# Antibody substitutions against a bacterial FeS cluster biogenesis domain-containing protein

The target is a bacterial FeS cluster biogenesis domain-containing protein: MIQVTPAATREVFRLKSKQKSANALFRVRVQPGGCCGLYYQMTFDQALQPDDVVYKCGEIQVVIDTQSLSQLEGLTLDYSEDLMGGGFRFNNPNAAQTCGCSHSFVARV

Starting antibody Fv, numbered sequentially along each chain: VH: QVQLVQSGAEVKKPGSSVKVSCKASGGDFYYIVISWVRQAPGQGLEWMGRIVLLFDTTNYAQKFQGRVTITADKSTSTAYMELSSLRSEDTAVYYCARWRIRVYDSGDKRREAVWGQGTAVTVSS VL: DIQMTQSPSSLSASVGDRVTITCRASQSIGTYLSWYQQKPGKAPKLLIYAAKNLQSGVPSRFSGSGSGTDFTLTITSLQPEDFATYYCQQQGSYTETFGQGTKVEIK

The predicted pose of the binder on its target:
């Protein structure tokens, strides 16, 4: 299960409204990189493969590719109005440690 | 089992429109994508567009933008493709195809790629 | 739209041969590529999705590989039922472009 808070939902809709295509899909994936070895990437794209999984999170849908499923299970996506880092917060039970950039993590094995 | 049944063959005059139907049975009509693909005689497959029922969105190939309209009627589990301003070059077999969007905890984990039988459209004066 | 270039356009082979077909995208499509088989008068049949994953019911002699822009379909021991036309299809954008096809014929 993946959850998105009301604050994050509002921010996703705000960002989606700025996309050139009304058909843009909100995708979250995990990639190698960042300060802790794994990195969250949020995109608005149109790619949709049969193996992608769609999570219905209240008012929004989140598209997750198969390779990211295990690393994102149980995630809560939040959004902070913090003036300094104003942005999404990843509460991820699969993260053993999160780096100071907040968008990188070390996976539990 | 999931099946797609298309409307019958049509003969059309240049400048007219054709609307091909694609009725789905044996599965849901919400967590899917319906794509339309044509094949002119002796030619390869040409993707025309799709309707993504879950997101209620359509996308069209640039070549067909402005001439093609893809719609769906959820009450009859039927998708439609309408091609306007027909030309002789539009003579082809038109296929619908569906594939399942995988939704978390939906209870249906089957992967599918199902094609209709095709609809021959001949455009001649 | 992303252009897909398939090679070769046709080939002749014997039963038991190893056959390799390639497909190249005009820009990166990650692993969002499928392979289809089509026999005369029939609708296409999905063989491989997400570049390398074998569709249910497809024999293990079929395999796919590649990512980014370059992709390969391999048939390791060609059977009589494998003489057909093969297409790649990308799904890495708003559109789902096909390659032009590769006809595999009996030698």
């Amino acid at each position: 299960m993946i959850q998105v808070t009301p604050a994050a939902t509002r921010e996703v809709f705000r960002l989606k409204s700025k996309q050139k295509s009304a058909n843009a899909l909100f995708r979250v994936r995990v990639q190698p990189g960042g300060c802790c070895g794994l990195y969250y990437q949020m995109t608005f794209d149109q790619a949709l493969q049969p193996d992608d999984v769609v999570y219905k999170c209240g008012e929004i849908q989140v598209v997750i590719d198969t390779q990211s499923l295990s690393q994102l299970e149980g995630l809560t996506l939040d959004y902070s109005e913090d003036l300094m880092g104003g942005g999404f917060r990843f509460n991820n039970p699969n993260a053993a440690q999160t780096c100071g950039c907040s968008h990188s993590f070390v996976a539990r094995v | 089992q999931v099946q797609l049944v298309q409307s019958g063959a049509e003969v059309k005059k240049p400048g007219s429109s054709v609307k091909v139907s694609c009725k789905a049975s044996g599965g849901d009509f919400y967590y899917i994508v319906i794509s339309w693909v044509r094949q002119a005689p002796g030619q390869g497959l040409e993707w025309m567009g799709r309707i993504v029922l879950l997101f209620d969105t359509t996308n069209y190939a640039q070549k067909f933008q402005g001439r093609v309209t893809i719609t769906a009627d959820k009450s009859t589990s039927t998708a439609y493709m309408e091609l306007s301003s027909l030309r002789s070059e539009d003579t082809a077999v038109y296929y619908c195809a569906r594939w399942r969007i995988r939704v978390y905890d939906s209870g249906d984990k089957r992967r599918e790629a199902v094609w209709g039988q095709g609809t021959a459209v001949t455009v001649s004066s | 739209d992303i252009q897909m270039t398939q090679s070769p356009s046709s080939l002749s082979a014997s039963v038991g041969d190893r056959v390799t077909i390639t497909c190249r995208a005009s820009q990166s499509i990650g692993t969002y590529l499928s392979w289809y088989q089509q026999k005369p008068g029939k609708a296409p049949k999905l063989l491989i999705y997400a570049a390398k994953n074998l569709q249910s019911g497809v024999p293990s002699r079929f395999s796919g590989s590649g990512s980014g822009t370059d992709f390969t379909l391999t048939i390791t021991s060609l059977q009589p039922e494998d003489f057909a036309t093969y297409y790649c299809q990308q799904q890495g954008s708003y559109t789902e472009t096909f390659g032009q096809g590769t006809k595999v014929e009996i030698k």

Every structure and outcome here reflects a computed view of the interface, not a laboratory measurement.

## Round 1: heavy-chain Tyr104His / light-chain Tyr94Glu

Heavy-chain Tyr104 in CDR-H3 touches target Met1 and Tyr55 and pairs backbones with target Val54. Light-chain Tyr94 in CDR-L3 meets target Ser21 and Gln46. Does predicted binding rise after these substitutions?

Result: Yes, it rises sharply, and both carry forward. Histidine gives up target Met1, glutamate retains only target Gln46, and light-chain Tyr32 gains target Leu48 and Asp52. This round alone cannot credit either substitution.

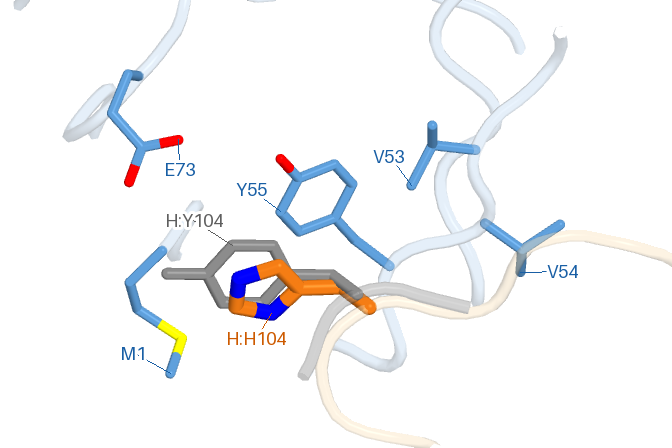
Heavy-chain Tyr104His, old side chain gray and new orange, with target Met1, Val54 and Tyr55 in blue. In every panel, a dashed line is a polar contact in that particular model; a bond that most other predictions lack is treated as absent in the text.

## Round 2: heavy-chain Thr57Leu / light-chain Gly30Arg

Heavy-chain Thr57 in CDR-H2 rests against target Asn23, while light-chain Gly30 in CDR-L1 has no lasting partner. Does this pair compromise predicted binding relative to the running best?

Result: No, it's an improvement, and both are kept. Leucine spans target Asn23 and Gln46. Arginine forms a salt bridge with target Asp65, though it lies near the similarly charged target Arg29. Either longer side chain may supply the gain.

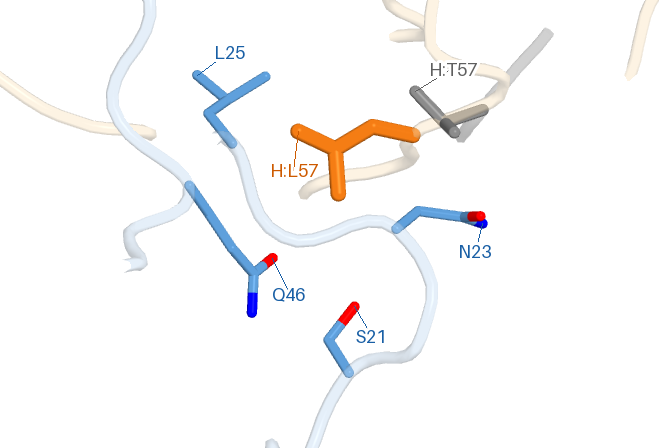
Heavy-chain Thr57Leu with target Asn23 and Gln46.

## Round 3: heavy-chain Thr58Asn/Asn59Glu

In CDR-H2, Thr58 grazes target Gln46 and Asn59 hydrogen-bonds to it. Any predicted binding penalty from replacing them?

Result: None, and no bonus either, so neither is kept. Glutamate still touches target Gln46 without the hydrogen bond, suggesting that bond is dispensable.

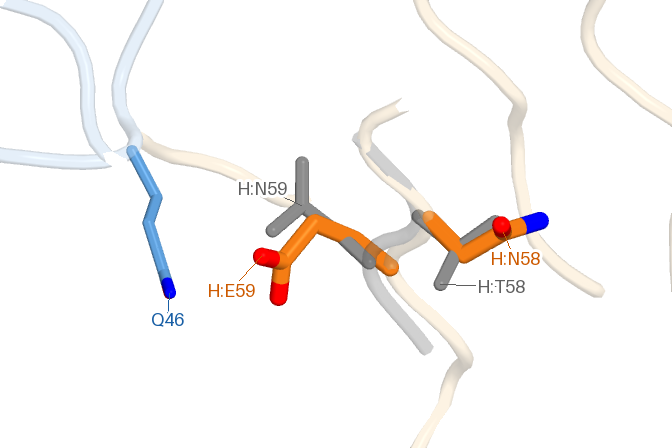
Heavy-chain Thr58Asn/Asn59Glu with target Gln46.

## Round 4: light-chain Tyr32Thr

Tyr32 in CDR-L1 hydrogen-bonds to target Gln49 and lies against target Gln49 and Asp51. Does modelled binding rise with threonine?

Result: Yes, it rises, and threonine joins the running best. It preserves the interactions with target Gln49 but leaves Asp51. A compact hydroxyl side chain may fit this target loop more comfortably than a ring.

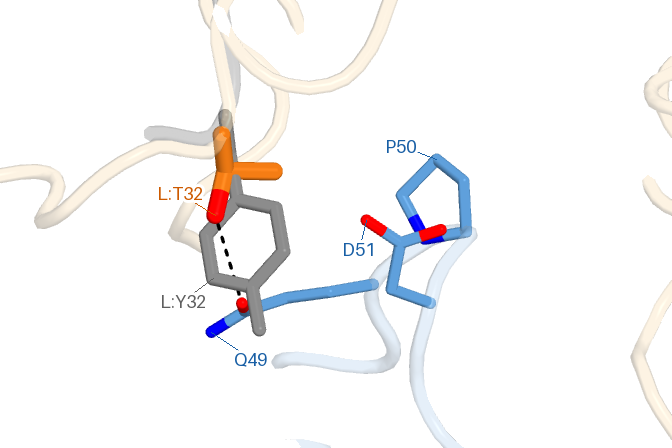
Light-chain Tyr32Thr with target Gln49, Pro50 and Asp51.

## Round 5: heavy-chain Arg102Pro/Ser106Asp

In CDR-H3, Arg102 touches target Asp51 and Val53 and hydrogen-bonds to the backbones of target Asp51 and Val54. Heavy-chain Ser106 makes no consistent contact. Does the pair compromise predicted binding?

Result: Yes, it does, and both are dropped. Proline keeps the bond to target Val54 but trades Asp51 for Asp52, while the new aspartate finds no partner. Light-chain Thr32 loses its hydrogen bond to target Gln49. A looser hold on this loop may explain the decline.

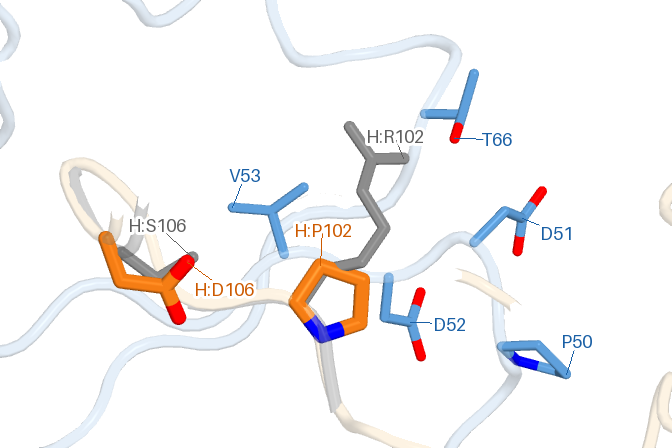
Heavy-chain Arg102Pro/Ser106Asp with target Asp51, Asp52 and Val53.

## Round 6: heavy-chain Arg102Pro / light-chain Thr32Tyr

Heavy-chain Arg102 and light-chain Thr32 hold the same target loop, at Asp51 and Gln49 respectively. Any predicted penalty from combining proline with the original tyrosine?

Result: Yes, a large one, and the running best stands. Tyrosine hydrogen-bonds to target Asp51 instead of Gln49. Proline lets go of that aspartate, and heavy-chain Arg111 loses its salt bridge to it. Both substitutions plausibly disturb one polar network.

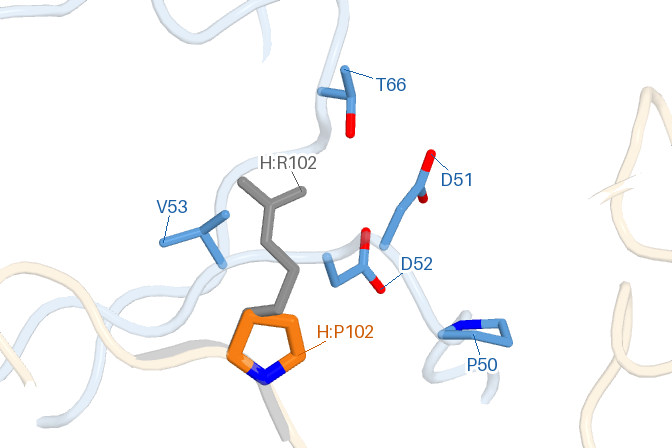
Heavy-chain Arg102Pro with target Pro50, Asp51 and Asp52.

## Round 7: heavy-chain Phe55Leu/Arg100Lys

Phe55 in CDR-H2 covers target Leu25, Gln61 and Val63, while Arg100 in CDR-H3 has no regular partner. Does computed binding rise after the exchange?

Result: No, it falls steeply, and neither is kept. Leucine retains target Leu25 and adds a backbone hydrogen bond to target Asn23, but misses Gln61 and Val63. Lysine merely brushes target Pro50. Reduced coverage of the strands is the likelier cause.

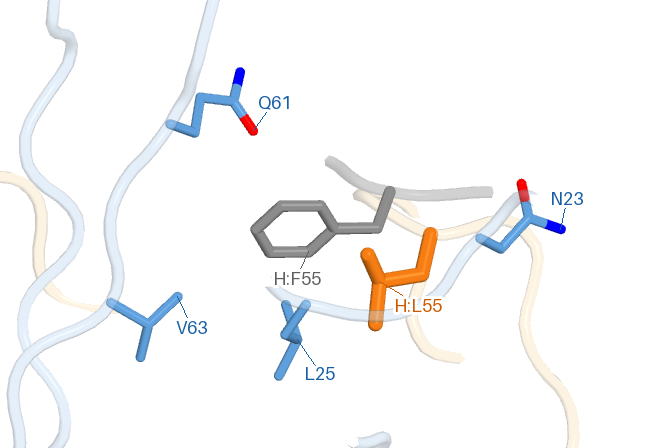
Heavy-chain Phe55Leu with target Leu25, Gln61 and Val63.

## Round 8: heavy-chain Arg102Pro

Heavy-chain Arg102 engages target Asp51, Val53 and Val54. Does proline alone compromise predicted binding?

Result: Yes, it does, so arginine stays. Proline moves onto target Pro50 and Asp52 and keeps the backbone pairing. However, heavy-chain Arg111 loses its salt bridge and light-chain Thr32 its hydrogen bond, so the damage seems to spread. The steeper fall in round 6 fits an added cost from tyrosine.

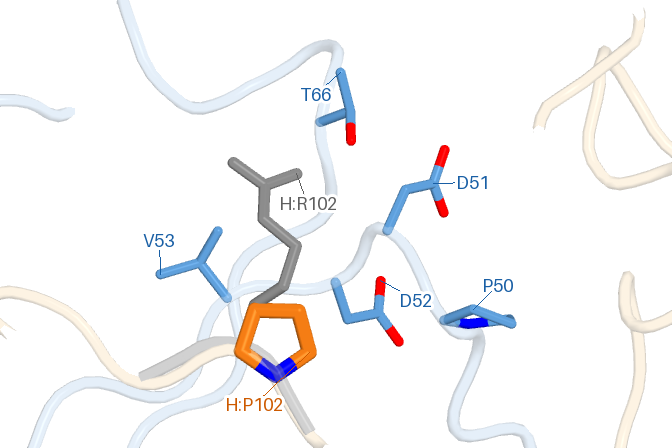
Heavy-chain Arg102Pro with target Pro50, Asp52 and Val53.

## Round 9: heavy-chain Leu54Val

Leu54 in CDR-H2 leans on target Val54. Any modelled penalty from shortening it?

Result: None, and no bonus either; leucine stays. The new valine meets target Gln61 instead, and heavy-chain Tyr31 hydrogen-bonds to that glutamine, perhaps offsetting the lost contact.

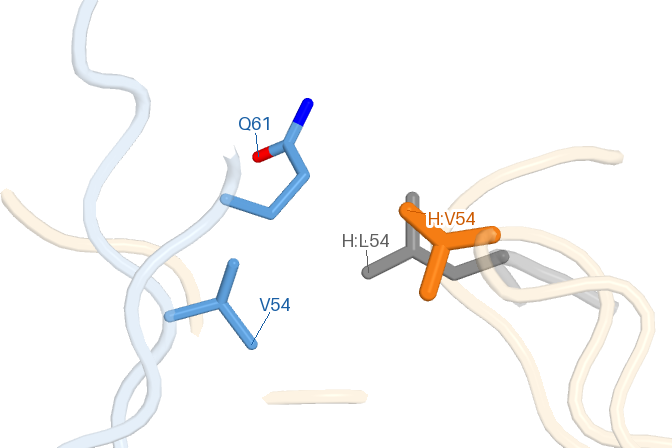
Heavy-chain Leu54Val with target Val54 and Gln61.

## Round 10: heavy-chain Arg100Lys/Ala113Gly

Neither CDR-H3 residue contacts the target consistently. Does predicted binding rise when both change?

Result: No, it stays flat, and neither is adopted. Lysine again skims target Pro50, and glycine gains no partner. Tolerance of lysine here points to Phe55Leu as the problem in round 7.

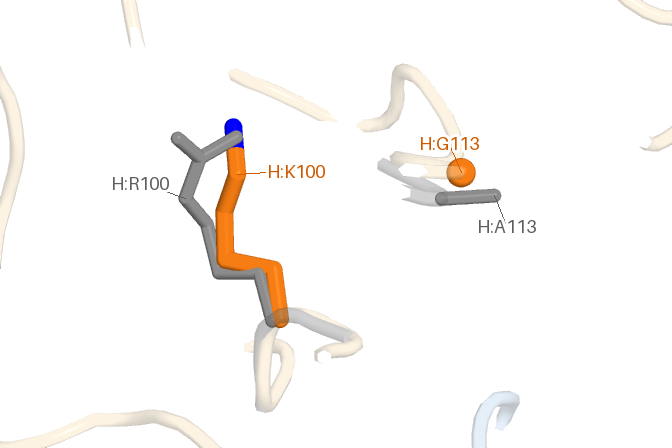
Heavy-chain Arg100Lys/Ala113Gly, with no target residue near enough to draw.

## Round 11: heavy-chain Leu54Ser/His104Asn

Heavy-chain Leu54 touches target Val54, while heavy-chain His104 pairs with that valine's backbone and meets target Tyr55. Do smaller polar residues compromise expected binding?

Result: No, they match the running best, which is unchanged. Serine hydrogen-bonds to target Gln61, and asparagine reproduces histidine's contacts, though heavy-chain Val103 loses target Lys56. The gains and losses may cancel.

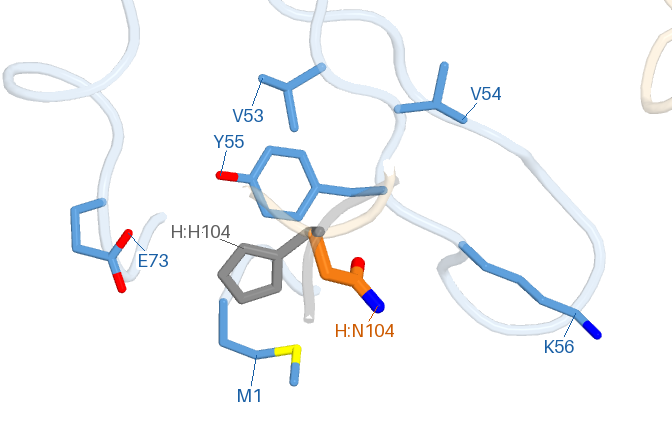
Heavy-chain His104Asn with target Val54, Tyr55 and Lys56.

## Round 12: heavy-chain His104Tyr

Heavy-chain His104 runs alongside target Val54 and Tyr55. Any predicted penalty from restoring tyrosine?

Result: None, and no bonus either, so histidine remains. Tyrosine regains target Met1 to no evident benefit. This hints that light-chain Tyr94Glu drives the gain in round 1, although the surrounding design now differs and glutamate's contacts don't explain why.

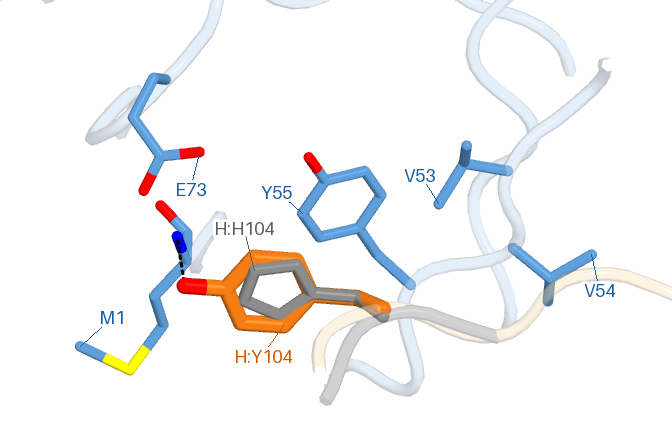
Heavy-chain His104Tyr with target Met1, Val54 and Tyr55.

## Round 13: heavy-chain Phe55Leu/Leu57Ser

In CDR-H2, Phe55 lies across target Leu25, Gln61 and Val63, and Leu57 across target Asn23 and Gln46. Does modelled binding rise when both shrink?

Result: No, it falls sharply, and both are discarded. The new leucine again misses target Gln61 and Val63, serine hardly reaches target Asn23, and neighbouring binder residues lose contacts too. This loop appears to need nonpolar bulk.

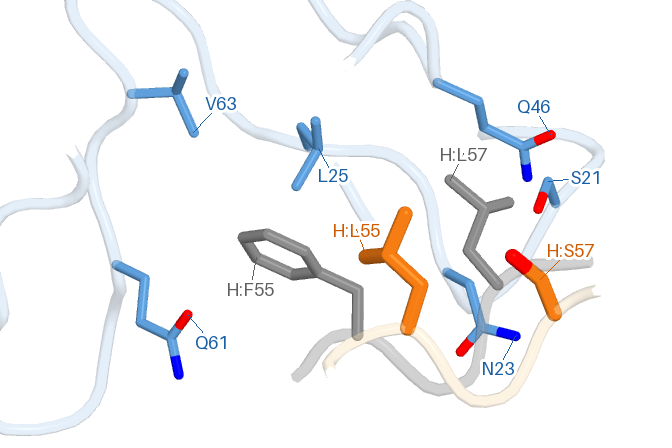
Heavy-chain Phe55Leu/Leu57Ser with target Asn23, Leu25, Gln61 and Val63.

## Round 14: heavy-chain Leu57Glu

Heavy-chain Leu57 sits against target Asn23 and Gln46. Does glutamate compromise predicted binding?

Result: Yes, it does, and leucine stays. Glutamate reaches the same partners, but heavy-chain Phe55 loses target Val63. Placing a charge against neutral amides may also cost more in lost hydration than it returns.

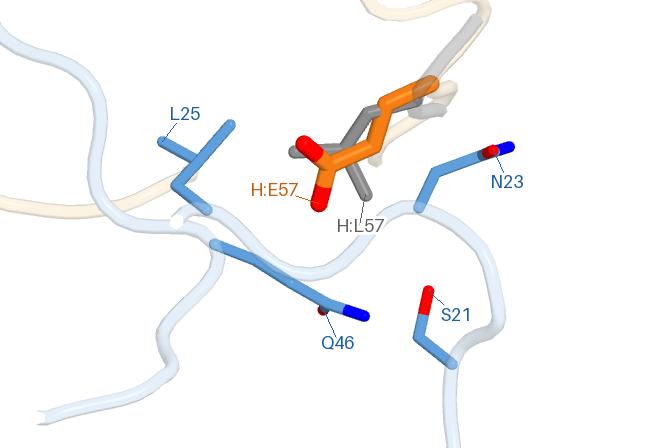
Heavy-chain Leu57Glu with target Asn23 and Gln46.

## Round 15: heavy-chain Asp105Gly

Asp105 in CDR-H3 has no stable partner on the target. Any computed penalty from removing its side chain?

Result: None, and no bonus either; aspartate stays. Glycine is equally unengaged, so this side chain probably contributes little.

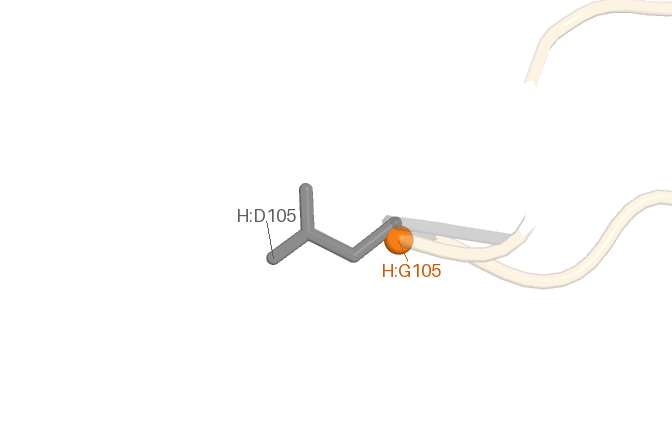
Heavy-chain Asp105Gly, with no target residue near enough to draw.

## Round 16: light-chain Gly92Ser/Ser93Gly

In CDR-L3, the Gly92 backbone hydrogen-bonds to target Gln49, and Ser93 grazes target Ala47 and Leu48. Does predicted binding rise after the swap?

Result: No, it stays flat, and the swap is set aside. The hydrogen bond disappears, but light-chain Glu94 picks up target Ala47, possibly compensating.

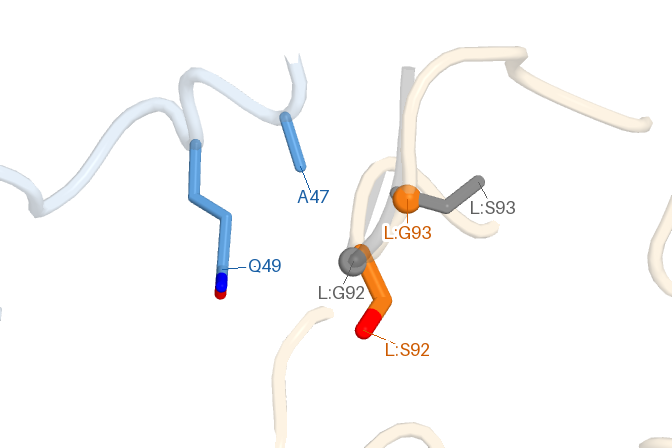
Light-chain Gly92Ser/Ser93Gly with target Ala47 and Gln49.

## Round 17: heavy-chain Arg102Lys

Heavy-chain Arg102 contacts target Asp51 and Val53 and pairs backbones with target Val54. Does lysine compromise expected binding?

Result: No, it matches the running best, which keeps arginine. Lysine holds the same partners, forming a salt bridge with target Asp51 instead of bonding to its backbone. Either long, positive side chain seems to serve.

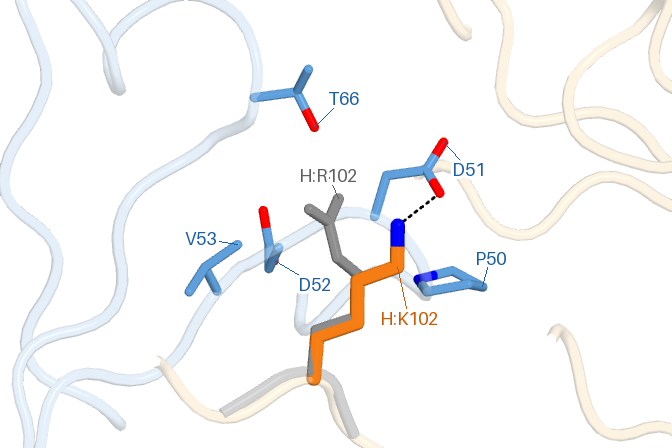
Heavy-chain Arg102Lys with target Asp51 and Val53.

## What does this target want from a binder?

The overall best comes from round 4 and carries heavy-chain Thr57Leu/Tyr104His and light-chain Gly30Arg/Tyr32Thr/Tyr94Glu. Its interface is modelled confidently, and its predicted binding is far better than the starting design's.

Final sequence: VH: QVQLVQSGAEVKKPGSSVKVSCKASGGDFYYIVISWVRQAPGQGLEWMGRIVLLFDLTNYAQKFQGRVTITADKSTSTAYMELSSLRSEDTAVYYCARWRIRVHDSGDKRREAVWGQGTAVTVSS VL: DIQMTQSPSSLSASVGDRVTITCRASQSIRTTLSWYQQKPGKAPKLLIYAAKNLQSGVPSRFSGSGSGTDFTLTITSLQPEDFATYYCQQQGSETETFGQGTKVEIK

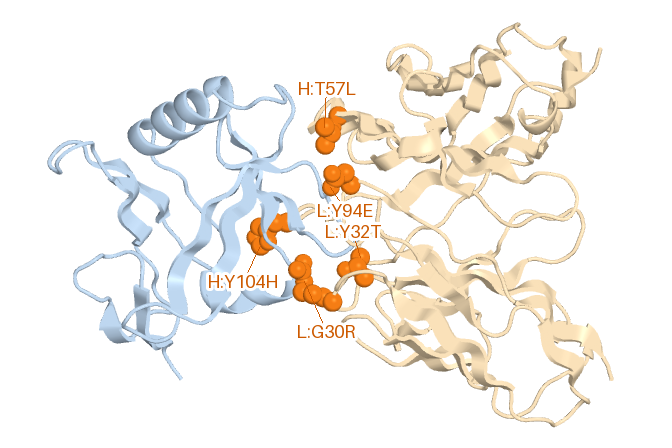
The final complex, target pale blue and binder pale orange, with substituted side chains as orange spheres.

In CDR-H2, the predictions favor aromatic heavy-chain Phe55 over target Leu25, Gln61 and Val63, with nonpolar heavy-chain Leu57 against target Asn23 and Gln46.

In CDR-H3, they favor arginine or lysine at position 102, beside target Asp51. Positions 102 and 104 pair backbones with target Val54, and 104 accepts histidine, tyrosine or asparagine. Heavy-chain Trp99, Ile101 and Arg111 also hold the target loop from Leu48 to Asp51, though no round changes them. On the light chain, small, polar Thr32 is favored at target Gln49, and Glu94 may help.

The predictions argue against proline at heavy-chain 102, glutamate at heavy-chain 57, tyrosine at light-chain 32 and, judging from paired substitutions only, leucine at heavy-chain 55.